# Changing a minibinder against NusA

The target is transcription elongation factor NusA from Candidatus Aenigmatarchaeota archaeon.

Target sequence: MKTPICSICLGSDILCKACKTKLDNGLISNSDVNISRIVYDLSKEIKSLDKVTIEKIIETDNFVVIICGKGDTPNMIGKGGIVVKKLSKIIKKNVKIVEKADNMKDFAQKLFYPLHVLGINIVYKPEGDAYKIVLAHRKVPIEKSLVDVLKIVFGKEVIIDYHEKDSGG

Starting binder sequence: NPEKELYKAEKRFRKFIKEALKELGKDLSEEQIEDLVAFGLMLIVNEGRMPEDAIEEVEEKLLEVIAAQ

Modelled complex:
């Protein structure tokens, strides 16, 4: 298992000097540490977790997003969602498994599943550029906490826009 | 294919709702059915529900809407 903390720290309640420095400098969060250890402990019972990569953890008020390595989603979810449901029970929040993506559009498409991301537009502002994500489905409002995940991952201001004339099926 | 994935999810909820209404001998407007579909999508997107778990909550919501008529 590969995570934001080293293998020694995964099996311990103490952080090594390097991992503690990363935490103190804000390169990793307390959620990265705590949730990685929970997944590691669960991997002792669930073999499908032995080879997964955890890239980052983002904890919101409503849920936890675990960003996993490419191809790791089936192992993080498990058959019938058994793995992700066990994680959610331990964490006491809903858990959303999202695979690492190469760009904001592909990540947003995975994050907003099953909604359709039509595109991303750049809105130029004096204080910095914002990214407008255009969605096909107008009846499903996107929670602020979910938008904040995008802001955290990409370090950009993000706005949601709904396509008012939905021609999709 | 994201467009196809959205259509499949909507169709799954809509089919479930229509079959449940037929079994109960009840009717809802198309607007009420589409609102229940949107509720199911919201559970997946905003709350991280698995599709099969979202269907169970849509069923509960459906029964509430019927009882309120």
């Amino acid at each position: 298992m590969k995570t934001p903390i080293c293998s020694i720290c995964l099996g311990s309640d103490i952080l090594c000097k390097a991992c503690k420095t990363k935490l103190d400098n804000g390169l990793i969060s307390n959620s990265d540490v705590n949730i990685s250890r929970i997944v590691y402990d669960l991997s002792k019972e669930i073999k499908s977790l032995d080879k997964v990569t955890i890239e980052k953890i983002i904890e919101t008020d409503n849920f936890v997003v675990i960003i996993c390595g490419k191809g790791d989603t089936p192992n993080m979810i498990g058959k019938g969602g058994i793995v992700v449901k066990k994680l959610s029970k331990i964490i006491k929040k809903n858990v959303k498994i999202v695979e690492k993506a190469d760009n904001m559009k592909d990540f947003a498409q995975k994050l907003f599943y099953p909604l359709h991301v039509l595109g991303i537009n750049i809105v130029y502002k004096p204080e910095g550029d914002a990214y407008k994500i255009v969605l096909a489905h107008r009846k499903v409002p996107i929670e602020k906490s979910l938008v904040d995940v995008l802001k955290i991952v990409f370090g950009k201001e993000v706005i949601i826009d709904y396509h008012e004339k939905d021609s999709g099926g | 294919n994201p467009e196809k994935e959205l259509y499949k999810a909507e169709k799954r909820f809509r089919k479930f709702i229509k079959e449940a209404l037929k079994e109960l001998g009840k009717d809802l407007s198309e607007e009420q059915i589409e609102d229940l579909v949107a509720f199911g999508l919201m559970l997946i997107v905003n709350e991280g529900r698995m599709p099969e778990d979202a269907i169970e909550e849509v069923e509960e919501k459906l029964l509430e809407v019927i009882a309120a008529q």

All structures and binding outcomes here are computed predictions, not measurements.

## Trial 1: N to K at position 46

Binder N46 hydrogen-bonds to the backbone of target P141 and E143. Is this change favourable?

Result: No, it is predicted to be strongly unfavourable and is dropped. The variant cannot be placed reliably, but lysine probably cannot reproduce the short amide's bonds.

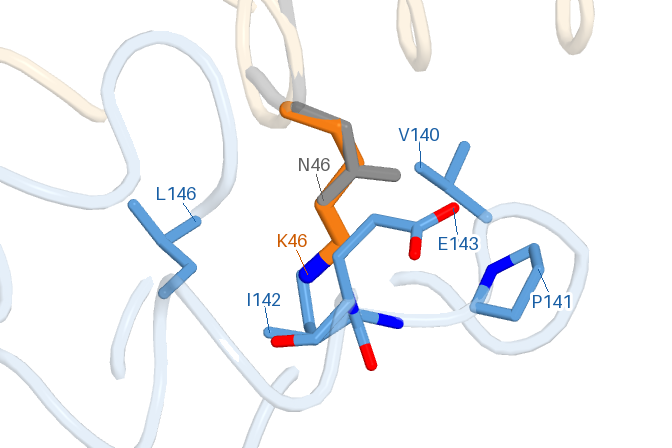
N (gray) to K (orange) at position 46, overlaid on the earlier pose, with target P141 and E143 (blue). In every panel, a dashed line is a polar contact in that particular model; a bond that most other predictions lack is treated as absent in the text.

## Trial 2: I to L at position 44, D to E at position 53

Binder I44 touches target K96, Y113 and P114, while D53 salt-bridges target K85. How does recognition respond?

Result: Predicted recognition is essentially unchanged, and neither change stays. The binder shifts, L44 only grazes P114, and the bridge disappears. New contacts elsewhere may compensate.

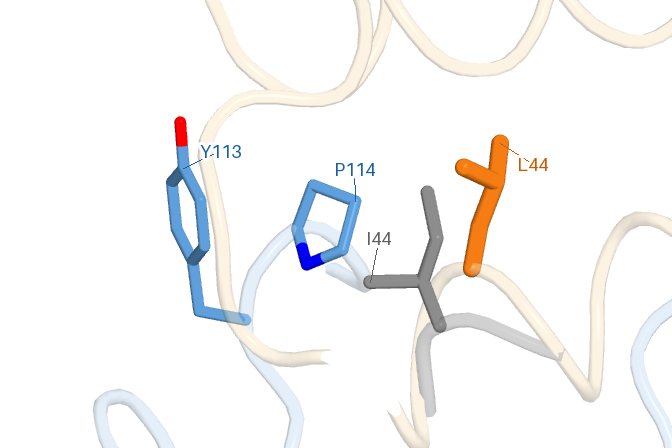
I to L at position 44, with target Y113 and P114.

## Trial 3: E to M at position 3, D to N at position 35

Binder E3 touches target H116, and D35 salt-bridges target K139. True or false: this variant and the best design so far bind about equally?

Result: False; predicted binding is worse, so both are dropped. M3 also reaches target L115, A136 and H137, but N35 loses the bridge, which may outweigh that gain.

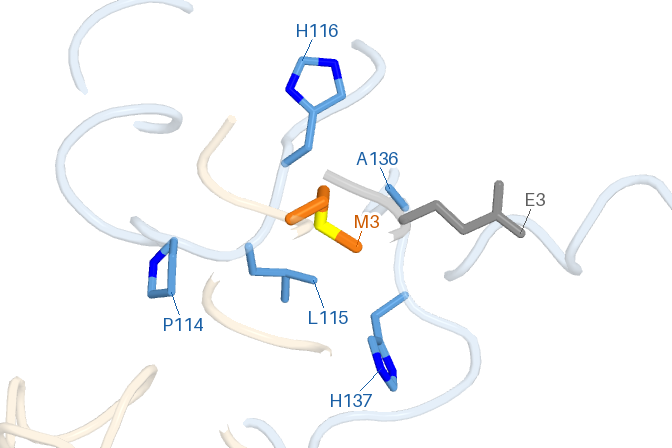
E to M at position 3, the old binder overlaid on the new pose, with target H116 and H137.

## Trial 4: L to Q at position 6

L6, in the binder's first helix, rests against target L115, H116 and H137. Would glutamine tighten or loosen the grip?

Result: It is predicted to tighten it, giving a new best design so far. Q6 keeps those contacts and hydrogen-bonds to the target backbone at H116 and, through its own backbone, at P114. An amide probably satisfies polar groups that leucine cannot.

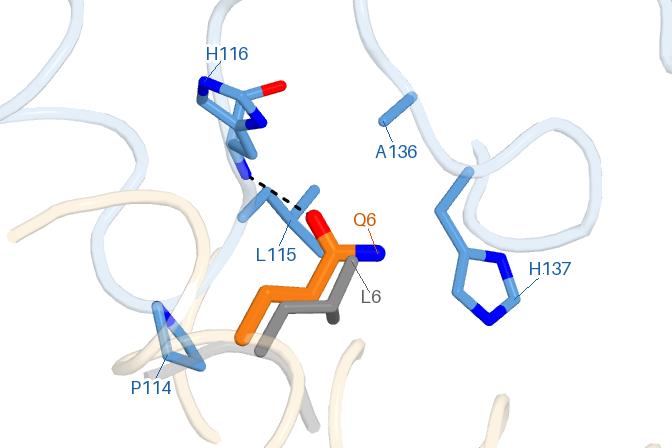
L to Q at position 6, with target P114, L115, H116 and H137.

## Trial 5: V to I at position 45

V45, in the binder's second helix, lies against target F112 and L115, its backbone bonding to target K96. Is isoleucine favourable?

Result: No, it is predicted to be unfavourable, so valine stays. I45 adds target P114, but binder L41 loses L115, suggesting crowding in this hydrophobic patch.

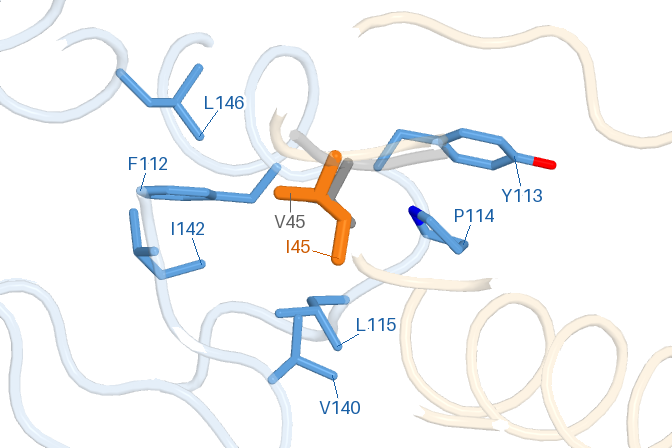
V to I at position 45, with target F112, P114 and L115.

## Trial 6: E to A at position 3, M to R at position 50

Binder E3 touches target H116, and loop residue M50 meets target I77 and G81. What happens to recognition?

Result: Modelled recognition worsens, and both are dropped. A3 retains H116, while R50 moves beside target K85, where like charges may repel.

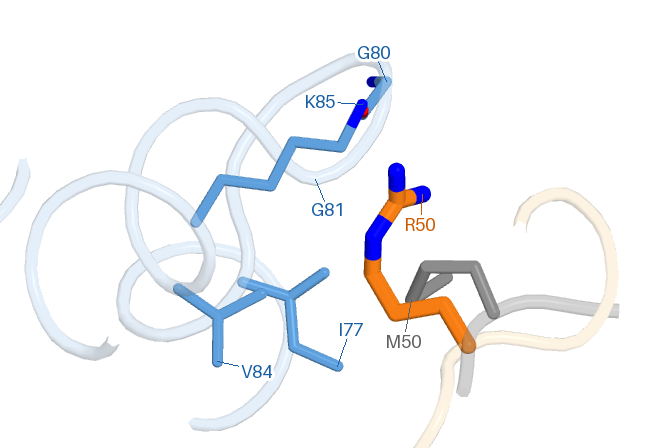
M to R at position 50, with target I77, G81 and K85.

## Trial 7: I to E at position 33, N to Q at position 46

Binder I33 has no lasting target contact, while N46 bonds to the target backbone at P141 and E143. True or false: binding stays about equal?

Result: False; predicted binding is worse, and neither stays. Q46 keeps those bonds and E33 remains outside the interface, so the contacts do not explain the loss.

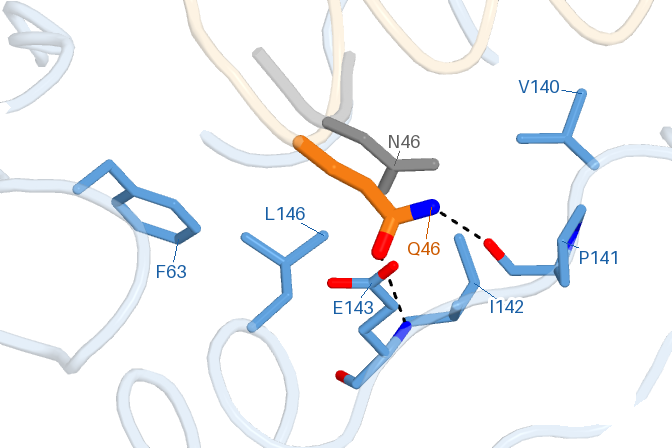
N to Q at position 46, with target P141, I142 and E143.

## Trial 8: V to A at position 45, E to N at position 47

Binder V45 sits against target F112 and L115, while E47 skims target F63 and N94. Would the grip tighten or loosen?

Result: It is expected to loosen, so both are discarded. A45 loses F112, and N47 remains peripheral. Alanine may underfill the patch, though its effect is not isolated.

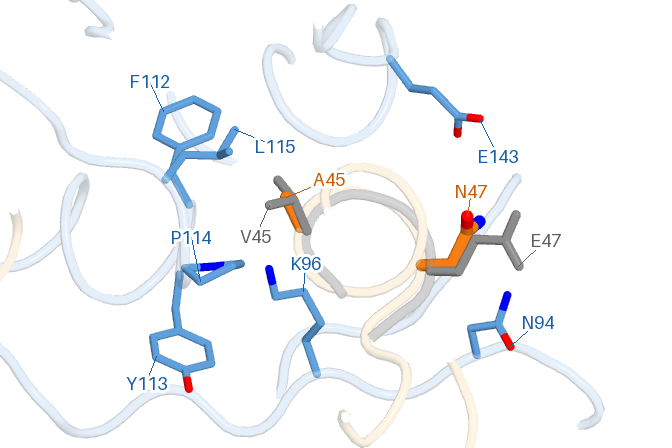
V to A at position 45 and E to N at position 47, with target N94, F112 and L115.

## Trial 9: I to V at position 44, M to N at position 50

Binder I44 touches target Y113 and P114, and M50 touches target I77 and G81. Is this pair favourable?

Result: No, the prediction is unfavourable, and the pair is dropped. V44 keeps its partners, N50 trades its own for target K85, and binder D35 and A38 lose target K139. Either loss could matter.

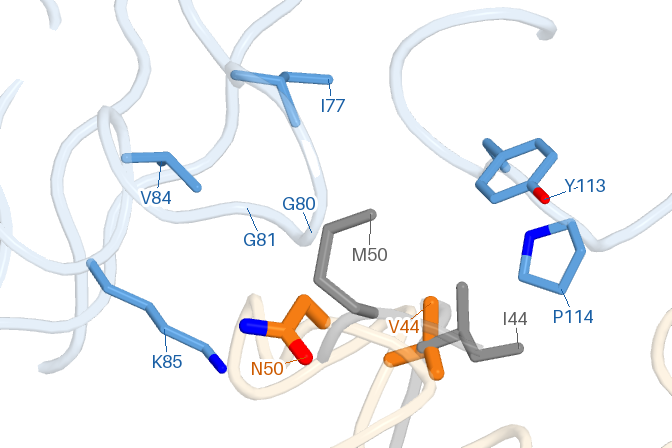
I to V at position 44 and M to N at position 50, with target I77, K85 and Y113.

## Trial 10: M to Q at position 50

Binder M50 lies against target I77 and G81. How does glutamine alter recognition?

Result: Predicted recognition is about the same, and methionine stays. Q50 touches only G81, suggesting that the I77 contact is dispensable.

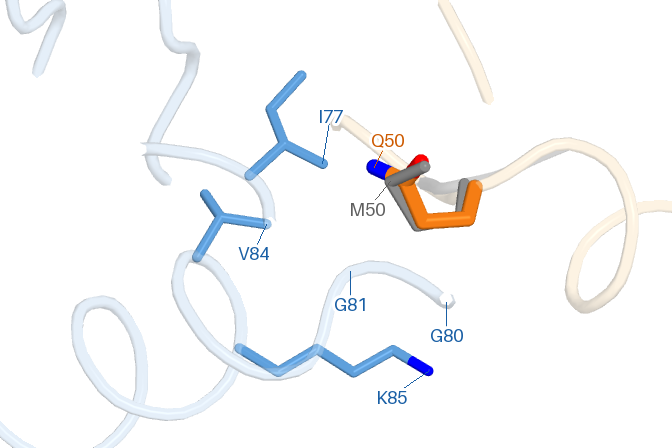
M to Q at position 50, with target I77 and G81.

## Trial 11: Q to R at position 6

Binder Q6 bonds to the target backbone at P114 and H116 and touches L115 and H137. True or false: the arginine variant binds about equally well?

Result: False; predicted binding is far worse, so glutamine stays. R6 touches P114 and L115 without the hydrogen bonds. Its long, charged side chain probably fits this site poorly.

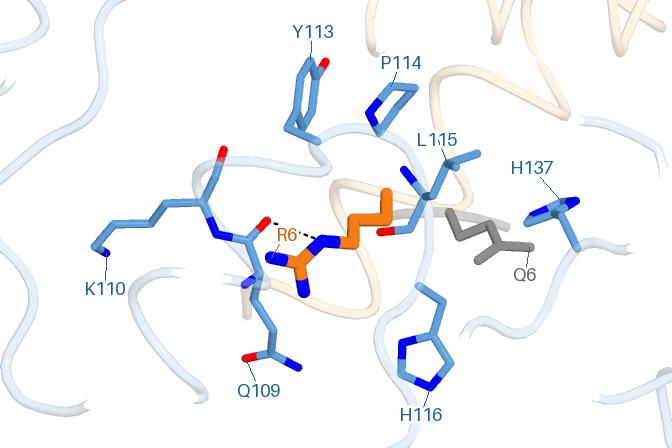
Q to R at position 6, with target P114, L115 and H116.

## Trial 12: Q to N at position 6

Binder Q6 reaches the backbone of target H116 and leans on H137. Would a shorter amide tighten or loosen the grip?

Result: The modelled grip loosens, and the change is dropped. N6 bonds to the backbone of target L115 instead, and binder E10 loses its bond to H137. Reach appears to matter alongside chemistry.

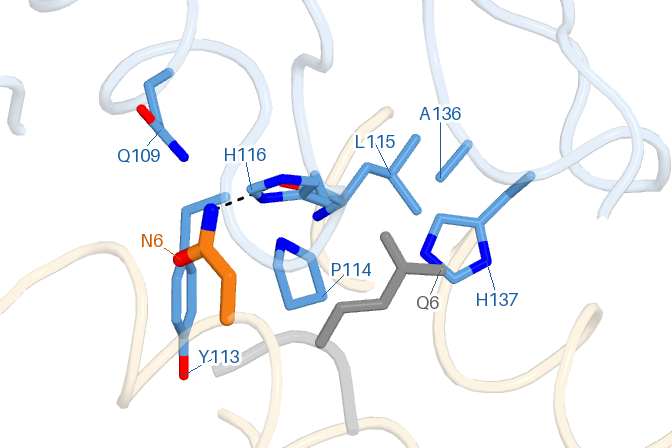
Q to N at position 6, with target L115, H116 and H137.

## Trial 13: E to H at position 3, E to D at position 5

Binder E3 and E5 touch target H116 and Y113, respectively. Are these changes favourable?

Result: They are predicted to be neutral and are not kept. Both contacts persist, suggesting that neither requires glutamate.

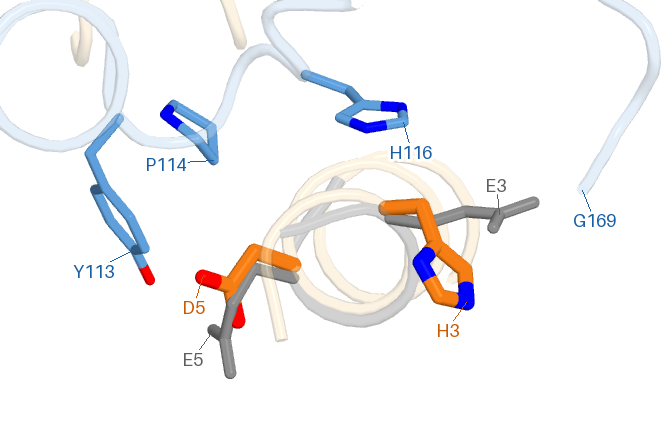
E to H at position 3 and E to D at position 5, with target Y113 and H116.

## Trial 14: A to S at position 9, E to K at position 10

Binder A9 touches target P114, and E10 hydrogen-bonds to target H137. How does recognition respond?

Result: Predicted recognition worsens, and neither stays. Both interactions survive and K10 adds target G169, while binder N46 loses target I142. These contacts offer no clear explanation.

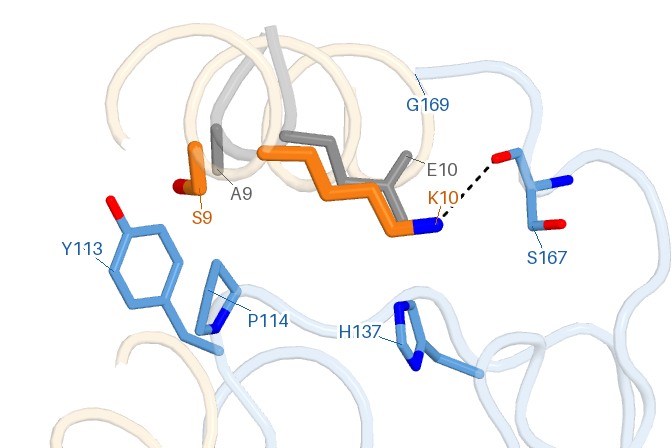
A to S at position 9 and E to K at position 10, with target P114, H137 and G169.

## Trial 15: N to V at position 46, E to Q at position 47

Binder N46 bonds to the target backbone at P141 and E143, while E47 brushes target F63 and N94. True or false: binding stays about equal?

Result: False; predicted binding is far worse, and both are dropped. V46 merely touches E143, Q47 grazes N94, and binder D35 loses its bridge to target K139. Valine's side chain cannot hydrogen-bond, which likely contributes.

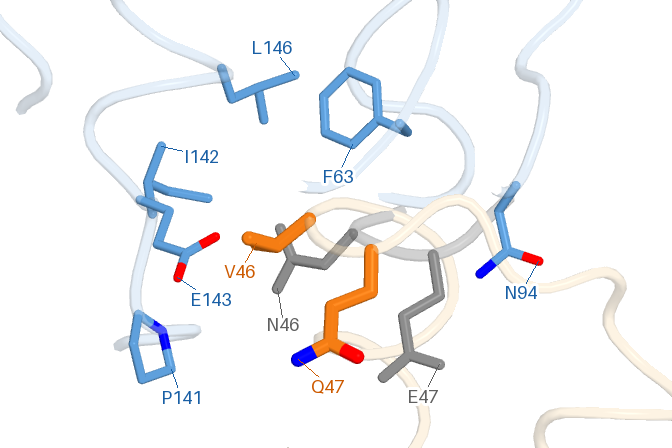
N to V at position 46 and E to Q at position 47, with target N94, P141 and E143.

## Trial 16: K to R at position 11, M to A at position 42

Binder K11 makes no consistent target contact, and M42 only skims target V140 and P141. Would the grip tighten or loosen?

Result: It is predicted to tighten, and both changes are kept. R11 remains outside the interface, and A42 just brushes V140. The contacts do not explain the gain, and neither change can be credited alone.

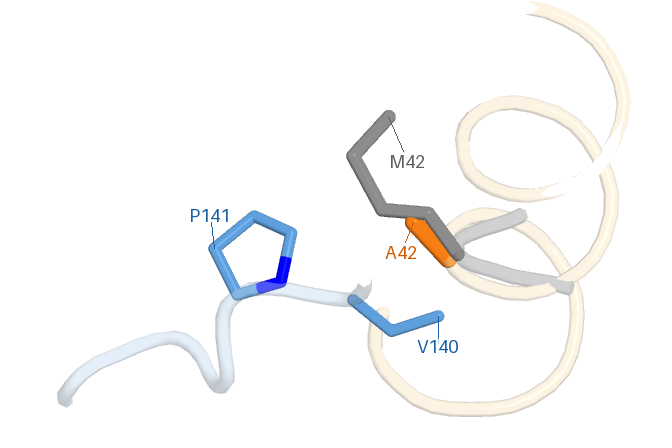
M to A at position 42, with target V140 and P141.

## What this target wants from a binder

The best design overall carries L to Q at position 6, K to R at position 11 and M to A at position 42. It is predicted to bind far better than the start, with a confidently modelled interface.

Final sequence: NPEKEQYKAERRFRKFIKEALKELGKDLSEEQIEDLVAFGLALIVNEGRMPEDAIEEVEEKLLEVIAAQ

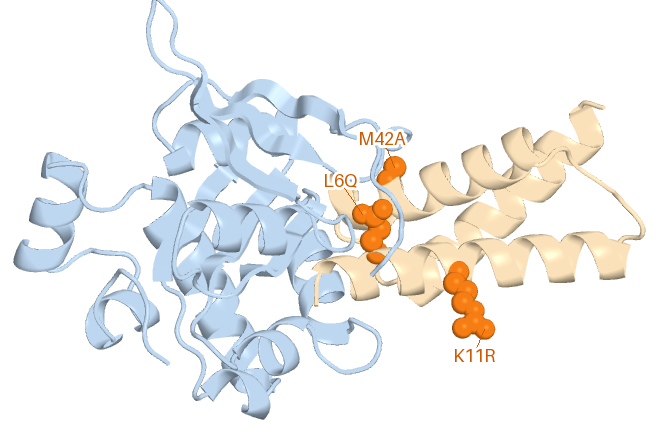
The final complex, with the target pale blue, the binder pale orange and the changed side chains as orange spheres.

The predictions favour amides that reach the backbone of the target's loops: binder Q6 at target H116, and binder N46 at target P141 and E143. Between them, they favour hydrophobic binder residues L41, I44 and V45 against the target stretch from F112 to L115, with valine the best size tried at position 45. The favoured design also retains binder D35's salt bridge to target K139 and pairs R11 with A42.

Binder positions 3, 5 and 50 tolerate some variation. The predictions argue against arginine or asparagine at position 6, isoleucine at 45 and lysine at 46. Less certainly, because these come from paired changes, they discourage alanine at 45, valine at 46 and a positive charge beside target K85.